Nanobody design against a bacterial restriction endonuclease S subunit

The target was subunit S of a bacterial restriction endonuclease, possibly a single domain of it. The site was a largely hydrophobic helical surface with adjoining loops.

Target sequence: GEIGELTSSKRIYLSDYVDDGIPFYRGKEISELKQKIQPKDILYISSQLYNEYKIRYGVPEINDILITAVGTLGNILVIKNKEPFYFKDGNLIWFKNIIFDSNFVAYLLEINKKGIELSAIGSSQKALTMVELKKLSFQFPSIAEQNKIASFLLLVDER

Starting nanobody: EVQLVESGGGLVQPGGSLRLSCAASGRTSSTIAVGWYRQAPGKGRELVAGIIVPGDRIGYADSVKGRFTISRDNAKNTLYLQMNSLRPEDTAVYYCAFIRLLTRGGSFTLEDYWGQGTLVTVSS

The predicted pose of the binder on its target:
Amino acid sequence: GEIGELTSSKRIYLSDYVDDGIPFYRGKEISELKQKIQPKDILYISSQLYNEYKIRYGVPEINDILITAVGTLGNILVIKNKEPFYFKDGNLIWFKNIIFDSNFVAYLLEINKKGIELSAIGSSQKALTMVELKKLSFQFPSIAEQNKIASFLLLVDER
Amino acid sequence: EVQLVESGGGLVQPGGSLRLSCAASGRTSSTIAVGWYRQAPGKGRELVAGIIVPGDRIGYADSVKGRFTISRDNAKNTLYLQMNSLRPEDTAVYYCAFIRLLTRGGSFTLEDYWGQGTLVTVSS
Repeated sequence: GEIGELTSSKRIYLSDYVDDGIPFYRGKEISELKQKIQPKDILYISSQLYNEYKIRYGVPEINDILITAVGTLGNILVIKNKEPFYFKDGNLIWFKNIIFDSNFVAYLLEINKKGIELSAIGSSQKALTMVELKKLSFQFPSIAEQNKIASFLLLVDER
Repeated sequence: EVQLVESGGGLVQPGGSLRLSCAASGRTSSTIAVGWYRQAPGKGRELVAGIIVPGDRIGYADSVKGRFTISRDNAKNTLYLQMNSLRPEDTAVYYCAFIRLLTRGGSFTLEDYWGQGTLVTVSS
């Protein structure tokens, strides 16, 4: 069913960058974070702009998923900390408001990665990738099926 | 089809230790959760230790934290529960459970599999 929402960030313009502030990540930084490599030479936006966008549109939150879609379905990153950041609208897909365990959702995405890649050929790869990811999100177990592991989810999330 | 066989139960004095094993056979691919439940006489089945395979996340019920350790041997398809500092209230039939992720009719479904159980009695 409706396991969550697939969307993009709002565009940030060159004039919005500042020397120090809230980290602003591109696909490179997301790939580095997935590999547990600390990004260097990152871009920043002002706290004022970040807070404006948080109120108007929302910002990435813990348990959201970011997906790089650079020709192929690349890295699938589950956000695990509360440190604020924003991200570039280009080839990054934002899966938010996920109503199931995000690590499990990311696992389902990983095992279906090749099928999504084969379907997303051509100049509109992000749009095709989002269509395929949306189809996959309706294939996720229903809430009734999720109850079969609910005790496990509670046990591991308790702390 | 998955078949689960528990072993290692028995009679032990308070403060003692037991190690439970759960041997899995058959189609164990796509297993996404494994755990140990227990059921004391006249009570419902309770999950005491579990592993969610995506993310390799382990959890314990408060009643067994620090005393029980769950572990897996993937090469042998075997799940273990090391139970230390056993108490009379740990007396129960212990069941292992595996949950598999399957695709049926164009959707993912979760199928749970259970062993027949192994009795643990903690008594002086």

Numbering is sequential along each chain rather than by an antibody scheme. All structures and outcomes were computed, and none was confirmed by experiment. Each candidate was compared with the parent sequence, the best design up to that point.

1. F to L at position 108, in CDR3, weakened the modelled interaction. The phenylalanine had lain against target L108, L136, Q139, F140 and P141. Leucine kept the backbone hydrogen bond to Q139 but lost the packing with target L108, L136 and Q139, suggesting that it was too small for this broad patch.

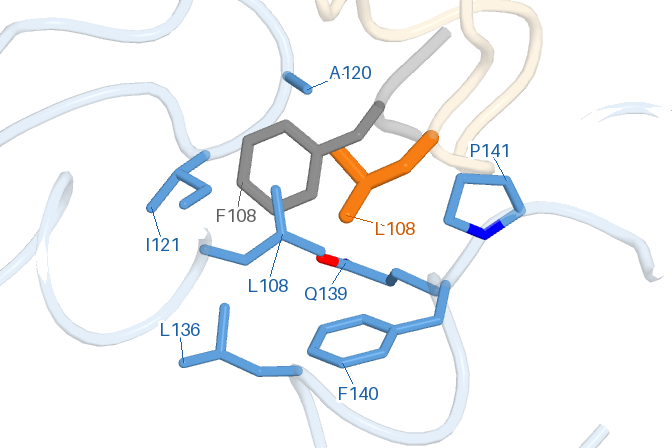
F to L at position 108 near target L108, L136, Q139, F140 and P141, with the old side chain gray, the new one orange and target residues blue. The close-ups each come from a single predicted structure, whose polar contacts are dashed; some don't hold up in repeat predictions, and the text doesn't count them.

2. D to R at position 112, in CDR3, made the modelled interaction much weaker. The aspartate had only grazed target K148, and with arginine the nanobody could not be placed reliably. A larger, positive side chain may be poorly tolerated beside that lysine.

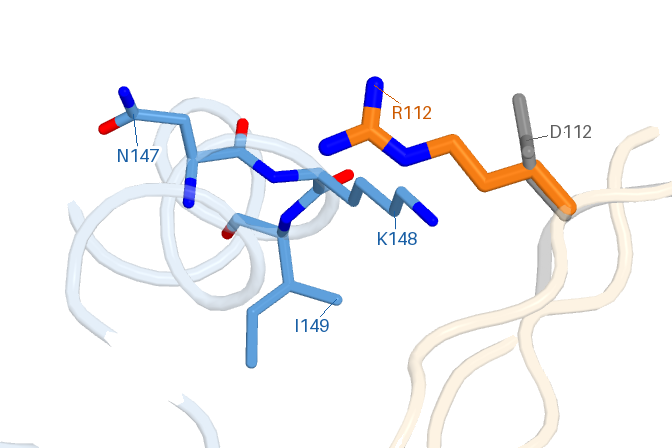
D to R at position 112, overlaid on the parent's pose, near target N147, K148 and I149.

3. S to T at position 107, in CDR3, made no appreciable difference in silico, and serine stayed. Serine had brushed target Q139, and threonine brushed both Q139 and F140, so the extra methyl group apparently found little to do.

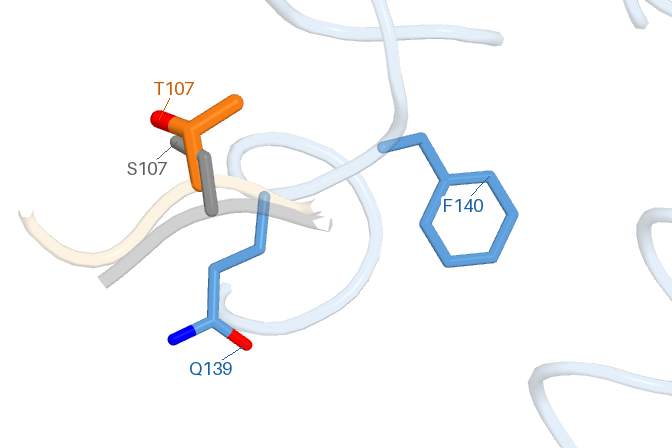
S to T at position 107 beside target Q139 and F140.

4. With G to L at position 50, in CDR2, the candidate underperformed badly in silico. Glycine had been in light contact with target F152, L155 and V156, whereas the leucine variant had no dependable binding geometry. There was probably no room for a bulky side chain, even a hydrophobic one.

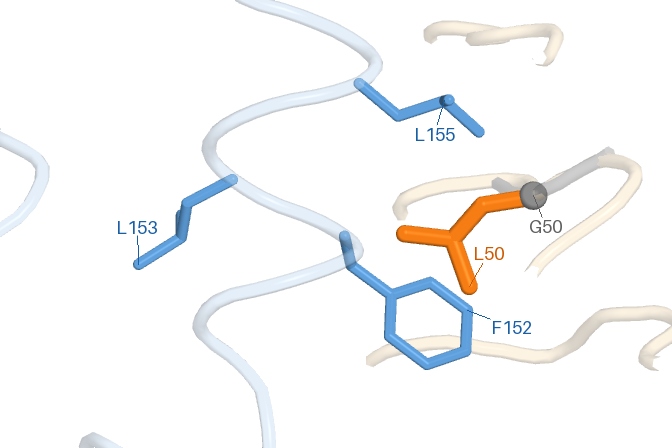
G to L at position 50, overlaid on the parent's pose, near target F152, L153 and L155.

5. I to F at position 52, in CDR2, strengthened the modelled interaction, and this candidate became the parent sequence. The ring kept the isoleucine's contacts with target L153 and V156 and traded F152 for I149. Neighbours shifted too: binder L101 gained target Y107, for instance, while binder I32 lost I149. The larger aromatic group plausibly filled this hydrophobic surface better.

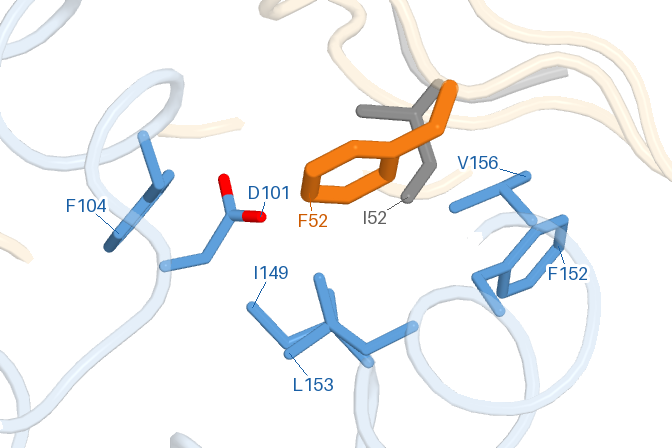
I to F at position 52 among target F104, I149, F152, L153 and V156.

6. P to L at position 54, in CDR2, left the modelled interaction far weaker. Proline had rested against target N103, F104 and Y107, and leucine kept the aromatic partners but lost N103. That seemed a small loss for so large an effect, so proline's hold on the loop backbone may have mattered more.

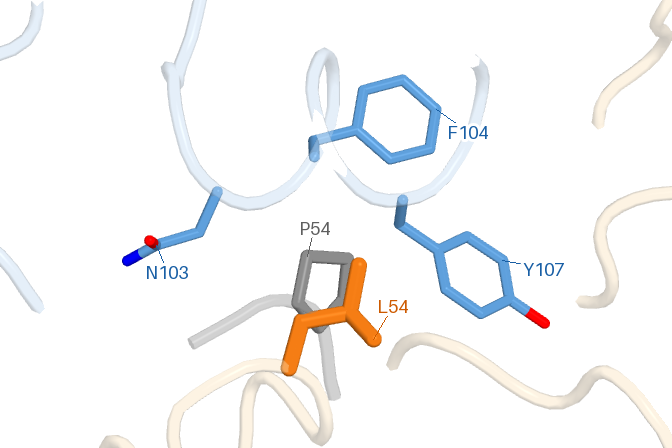
P to L at position 54 beside target N103, F104 and Y107.

7. The candidate with I to F at position 51, in CDR2, outperformed the parent sequence in silico and replaced it. Both residues made only marginal contact with target F152, so the contacts did not explain the gain. An effect on the nanobody's own packing was one possibility.

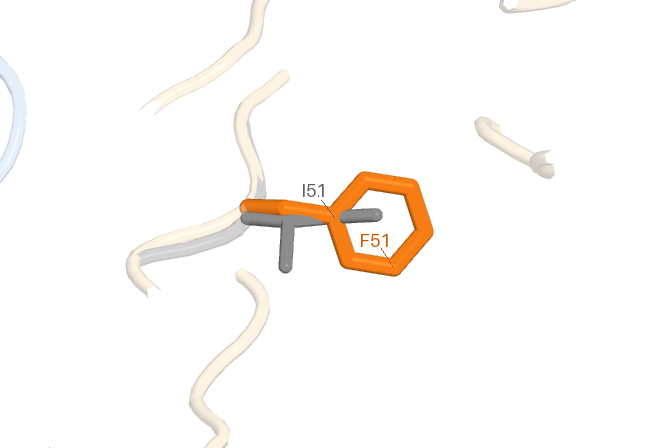
I to F at position 51, with no target residue close enough to be drawn.

8. I to L at position 32, in CDR1, sharply weakened the modelled interaction. Both isomers touched target F104 and Y107, but elsewhere binder Y37 lost target F152, binder I99 lost I149, and binder L110 lost its backbone hydrogen bond to K148. Moving the side-chain branch seemed to unsettle the wider interface.

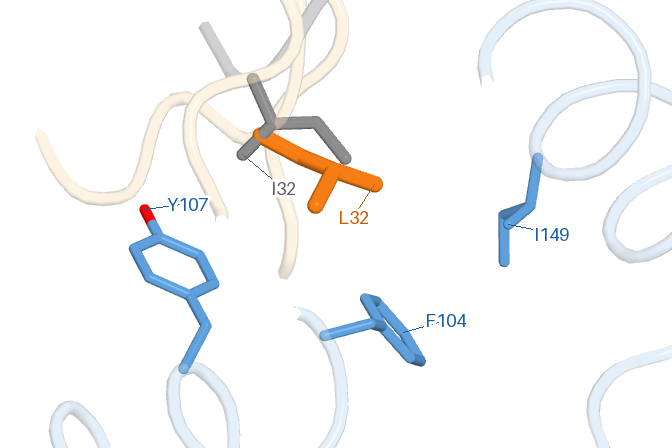
I to L at position 32 near target F104, Y107 and I149.

9. G to I at position 55, in CDR2, underperformed in silico. Glycine had scarcely reached target N103, while isoleucine settled against N103 and V156. However, binder P54 and R57 both lost N103, and R57 lost its salt bridge to target D101. The added bulk apparently displaced more useful interactions.

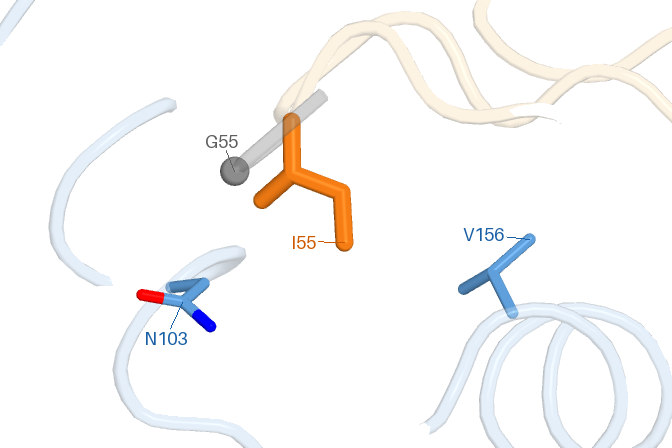
G to I at position 55 beside target N103 and V156.

10. After T to S at position 109, in CDR3, the modelled interaction was essentially unchanged, and threonine was retained. Either small hydroxyl residue merely skimmed target E145, suggesting that the methyl group contributed little.

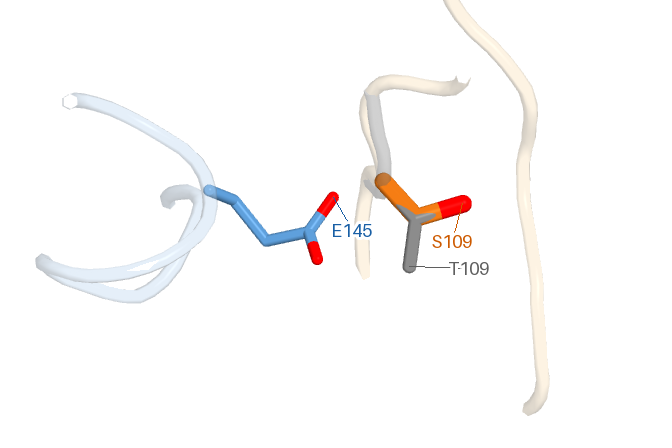
T to S at position 109 beside target E145.

11. P to I at position 54 gave a much weaker modelled interaction. Isoleucine kept proline's contacts with target N103, F104 and Y107, but the surroundings rearranged: binder I32 swapped target Y107 for I149, and binder R57 lost N103. As with leucine, hydrophobic contact did not seem to substitute for proline's ring.

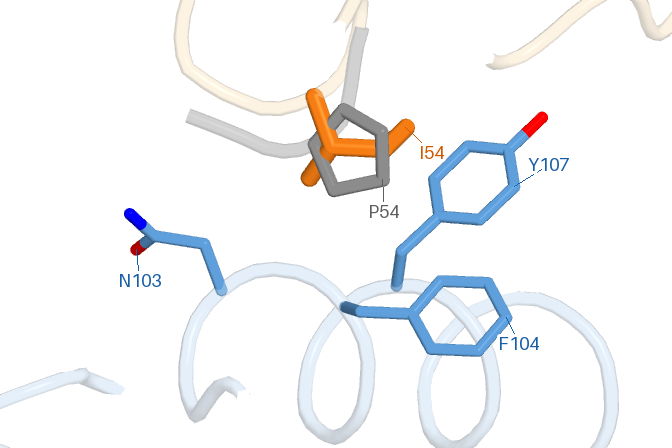
P to I at position 54 against target N103, F104 and Y107.

12. This candidate combined T to I at position 31, in CDR1, with L to G at position 102 and E to D at position 111, both in CDR3. It outperformed the parent sequence in silico, and all three edits were carried forward. Positions 31 and 102 had no persistent target contact before or after. Position 111 went from grazing target K148 to lying near the like-charged E145, normally unfavourable, while binder F52 gained target F104. No single edit could be credited, and their own contacts did not account for the gain.

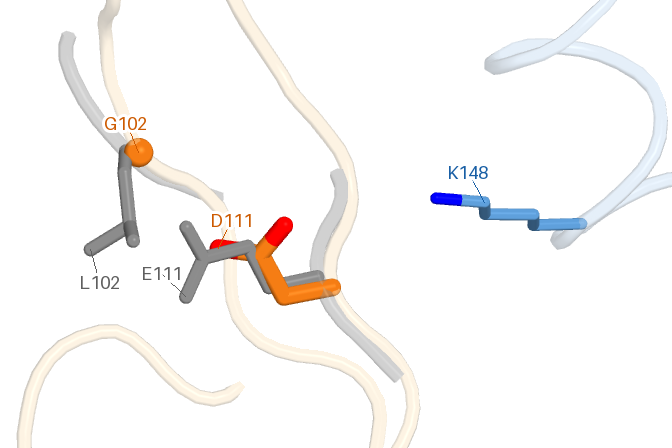
E to D at position 111 and L to G at position 102, with target K148.

13. Together, P to H at position 54 and G to R at position 55, in CDR2, and S to A at position 107, in CDR3, greatly weakened the modelled interaction. Histidine kept target Y107 but exchanged N103 and F104 for I111. Arginine hydrogen-bonded to the backbone of target N103, while binder R57 lost that residue and its salt bridge to D101. Alanine, like serine, stayed peripheral near target Q139. Earlier results made the CDR2 edits the likelier cause, though neither was tested alone.

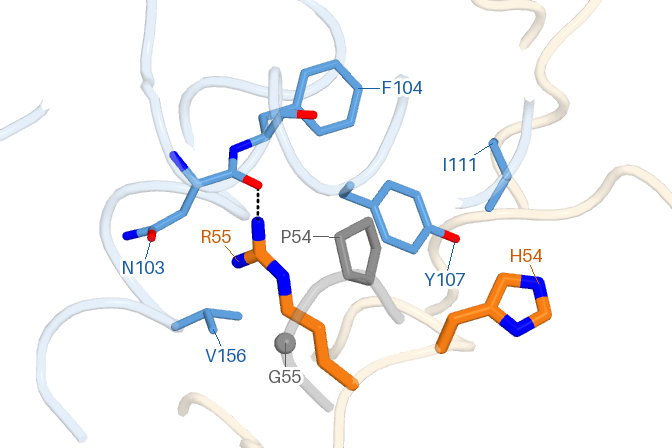
P to H at position 54 and G to R at position 55, with the parent overlaid on the new pose, near target N103, F104, Y107 and I111.

14. The modelled interaction got weaker with A to L at position 33, in CDR1. Leucine added target I149 to alanine's contact with F152, and binder D112 gained a salt bridge to K148, but binder I99 lost F152. The larger residue may have crowded its neighbour off that ring.

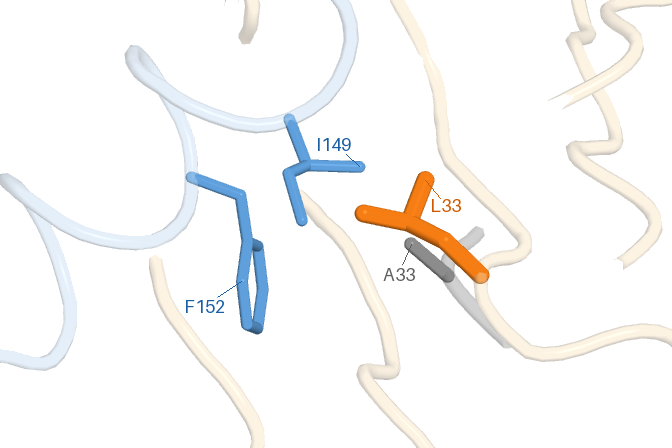
A to L at position 33 against target I149 and F152.

15. D to W at position 112 underperformed by a wide margin in silico. Tryptophan lay against target K148 and I149, where aspartate had hardly made contact. Yet framework residues Y37 and L47 lost target F152 and S151 respectively, and binder D62 approached the like-charged target E158. With the arginine result, this suggested that bulk or loss of the negative charge here disturbed the fit.

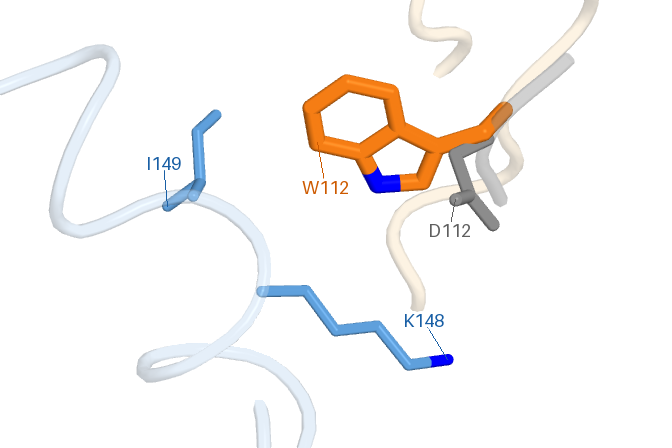
D to W at position 112 beside target K148 and I149.

16. Combining V to L at position 34, in CDR1, with S to Q at position 107 and L to K at position 110, in CDR3, made the modelled interaction far weaker. No trustworthy complex emerged. Binder V34 and S107 had made only glancing contacts, whereas L110 had nestled against target E145, K148 and I149, with backbone hydrogen bonds to E145 and K148. Putting a charge there was a plausible cause, but the edits were not separated.

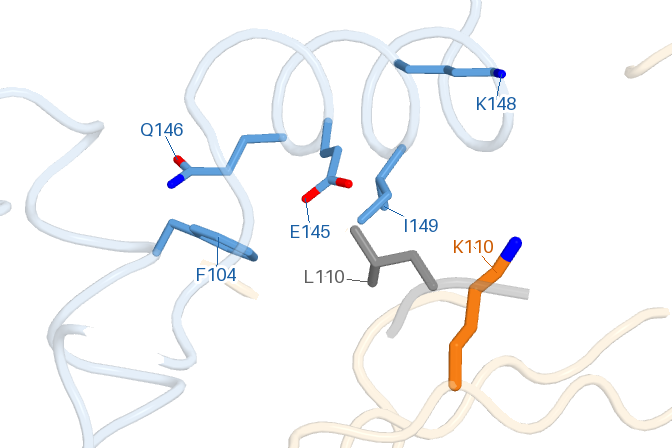
L to K at position 110 near target F104, E145, K148 and I149.

17. F to I at position 52, a return to the starting residue, underperformed in silico. Isoleucine regained target F152 but gave up F104 and I149, and binder L101 lost target Y107. The preference for phenylalanine thus held in the later background.

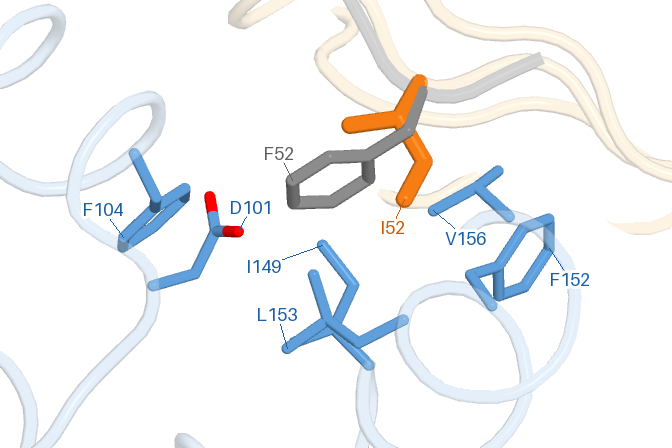
F to I at position 52 among target F104, I149, F152, L153 and V156.

18. Three CDR2 edits, G to E at position 50, P to Q at position 54 and R to Q at position 57, produced a much weaker modelled interaction. The nanobody's placement became uncertain. The candidate put a charge near target F152, L155 and V156, removed the proline that met Y107, and gave up the charge that paired with D101. Any of these could have contributed.

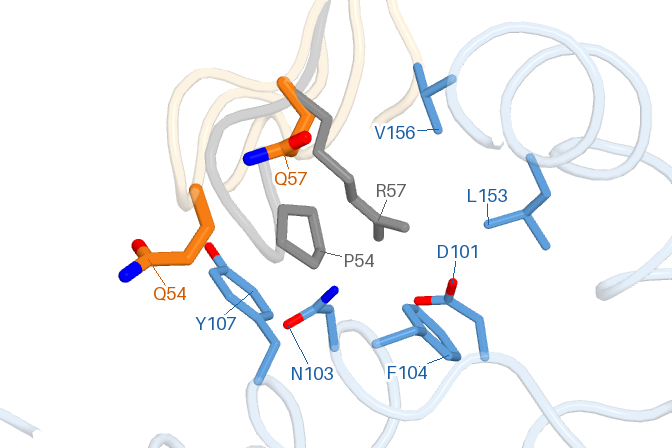
R to Q at position 57 and P to Q at position 54, overlaid on the parent's pose, near target D101, N103, F104 and Y107.

The best design was candidate 12, carrying I31, F51, F52, G102 and D111. It far outperformed the starting nanobody in silico, and its interface was predicted with confidence.

Final nanobody: EVQLVESGGGLVQPGGSLRLSCAASGRTSSIIAVGWYRQAPGKGRELVAGFFVPGDRIGYADSVKGRFTISRDNAKNTLYLQMNSLRPEDTAVYYCAFIRLGTRGGSFTLDDYWGQGTLVTVSS

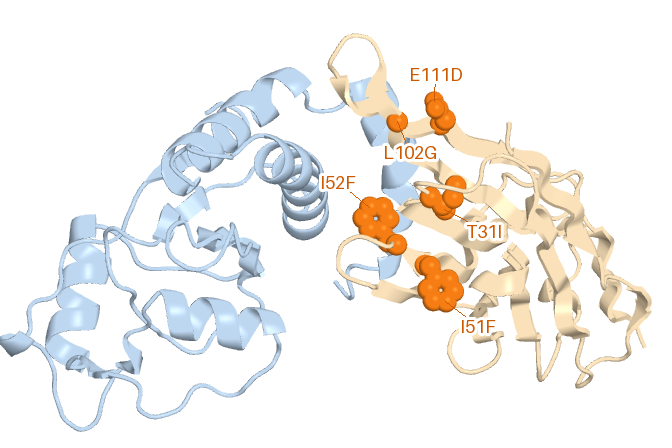
The final complex, with the target pale blue, the binder pale orange and side chains that differ from the start as orange spheres.

The predictions favoured closely fitted hydrophobic side chains on this target's helices. Binder A33, Y37, L47 and I99 surrounded target F152, while binder I32, V53, P54 and L101 met target Y107. Phenylalanine was preferred at position 52, spanning target F104, I149, L153 and V156, and at position 108, by target L108 and P141. It also helped at position 51, for unclear reasons. Polar anchoring came from the salt bridge of binder R57 to target D101 and the backbone hydrogen bonds of binder F108 and L110.

The predictions also favoured keeping isoleucine at binder position 32, proline at 54, glycine at 50 and 55, alanine at 33 and aspartate at 112, while 107 and 109 tolerated swaps between serine and threonine. The main thing to avoid was extra bulk at positions 33, 50, 55 and 112, where new contacts, if they formed at all, came at the expense of existing ones.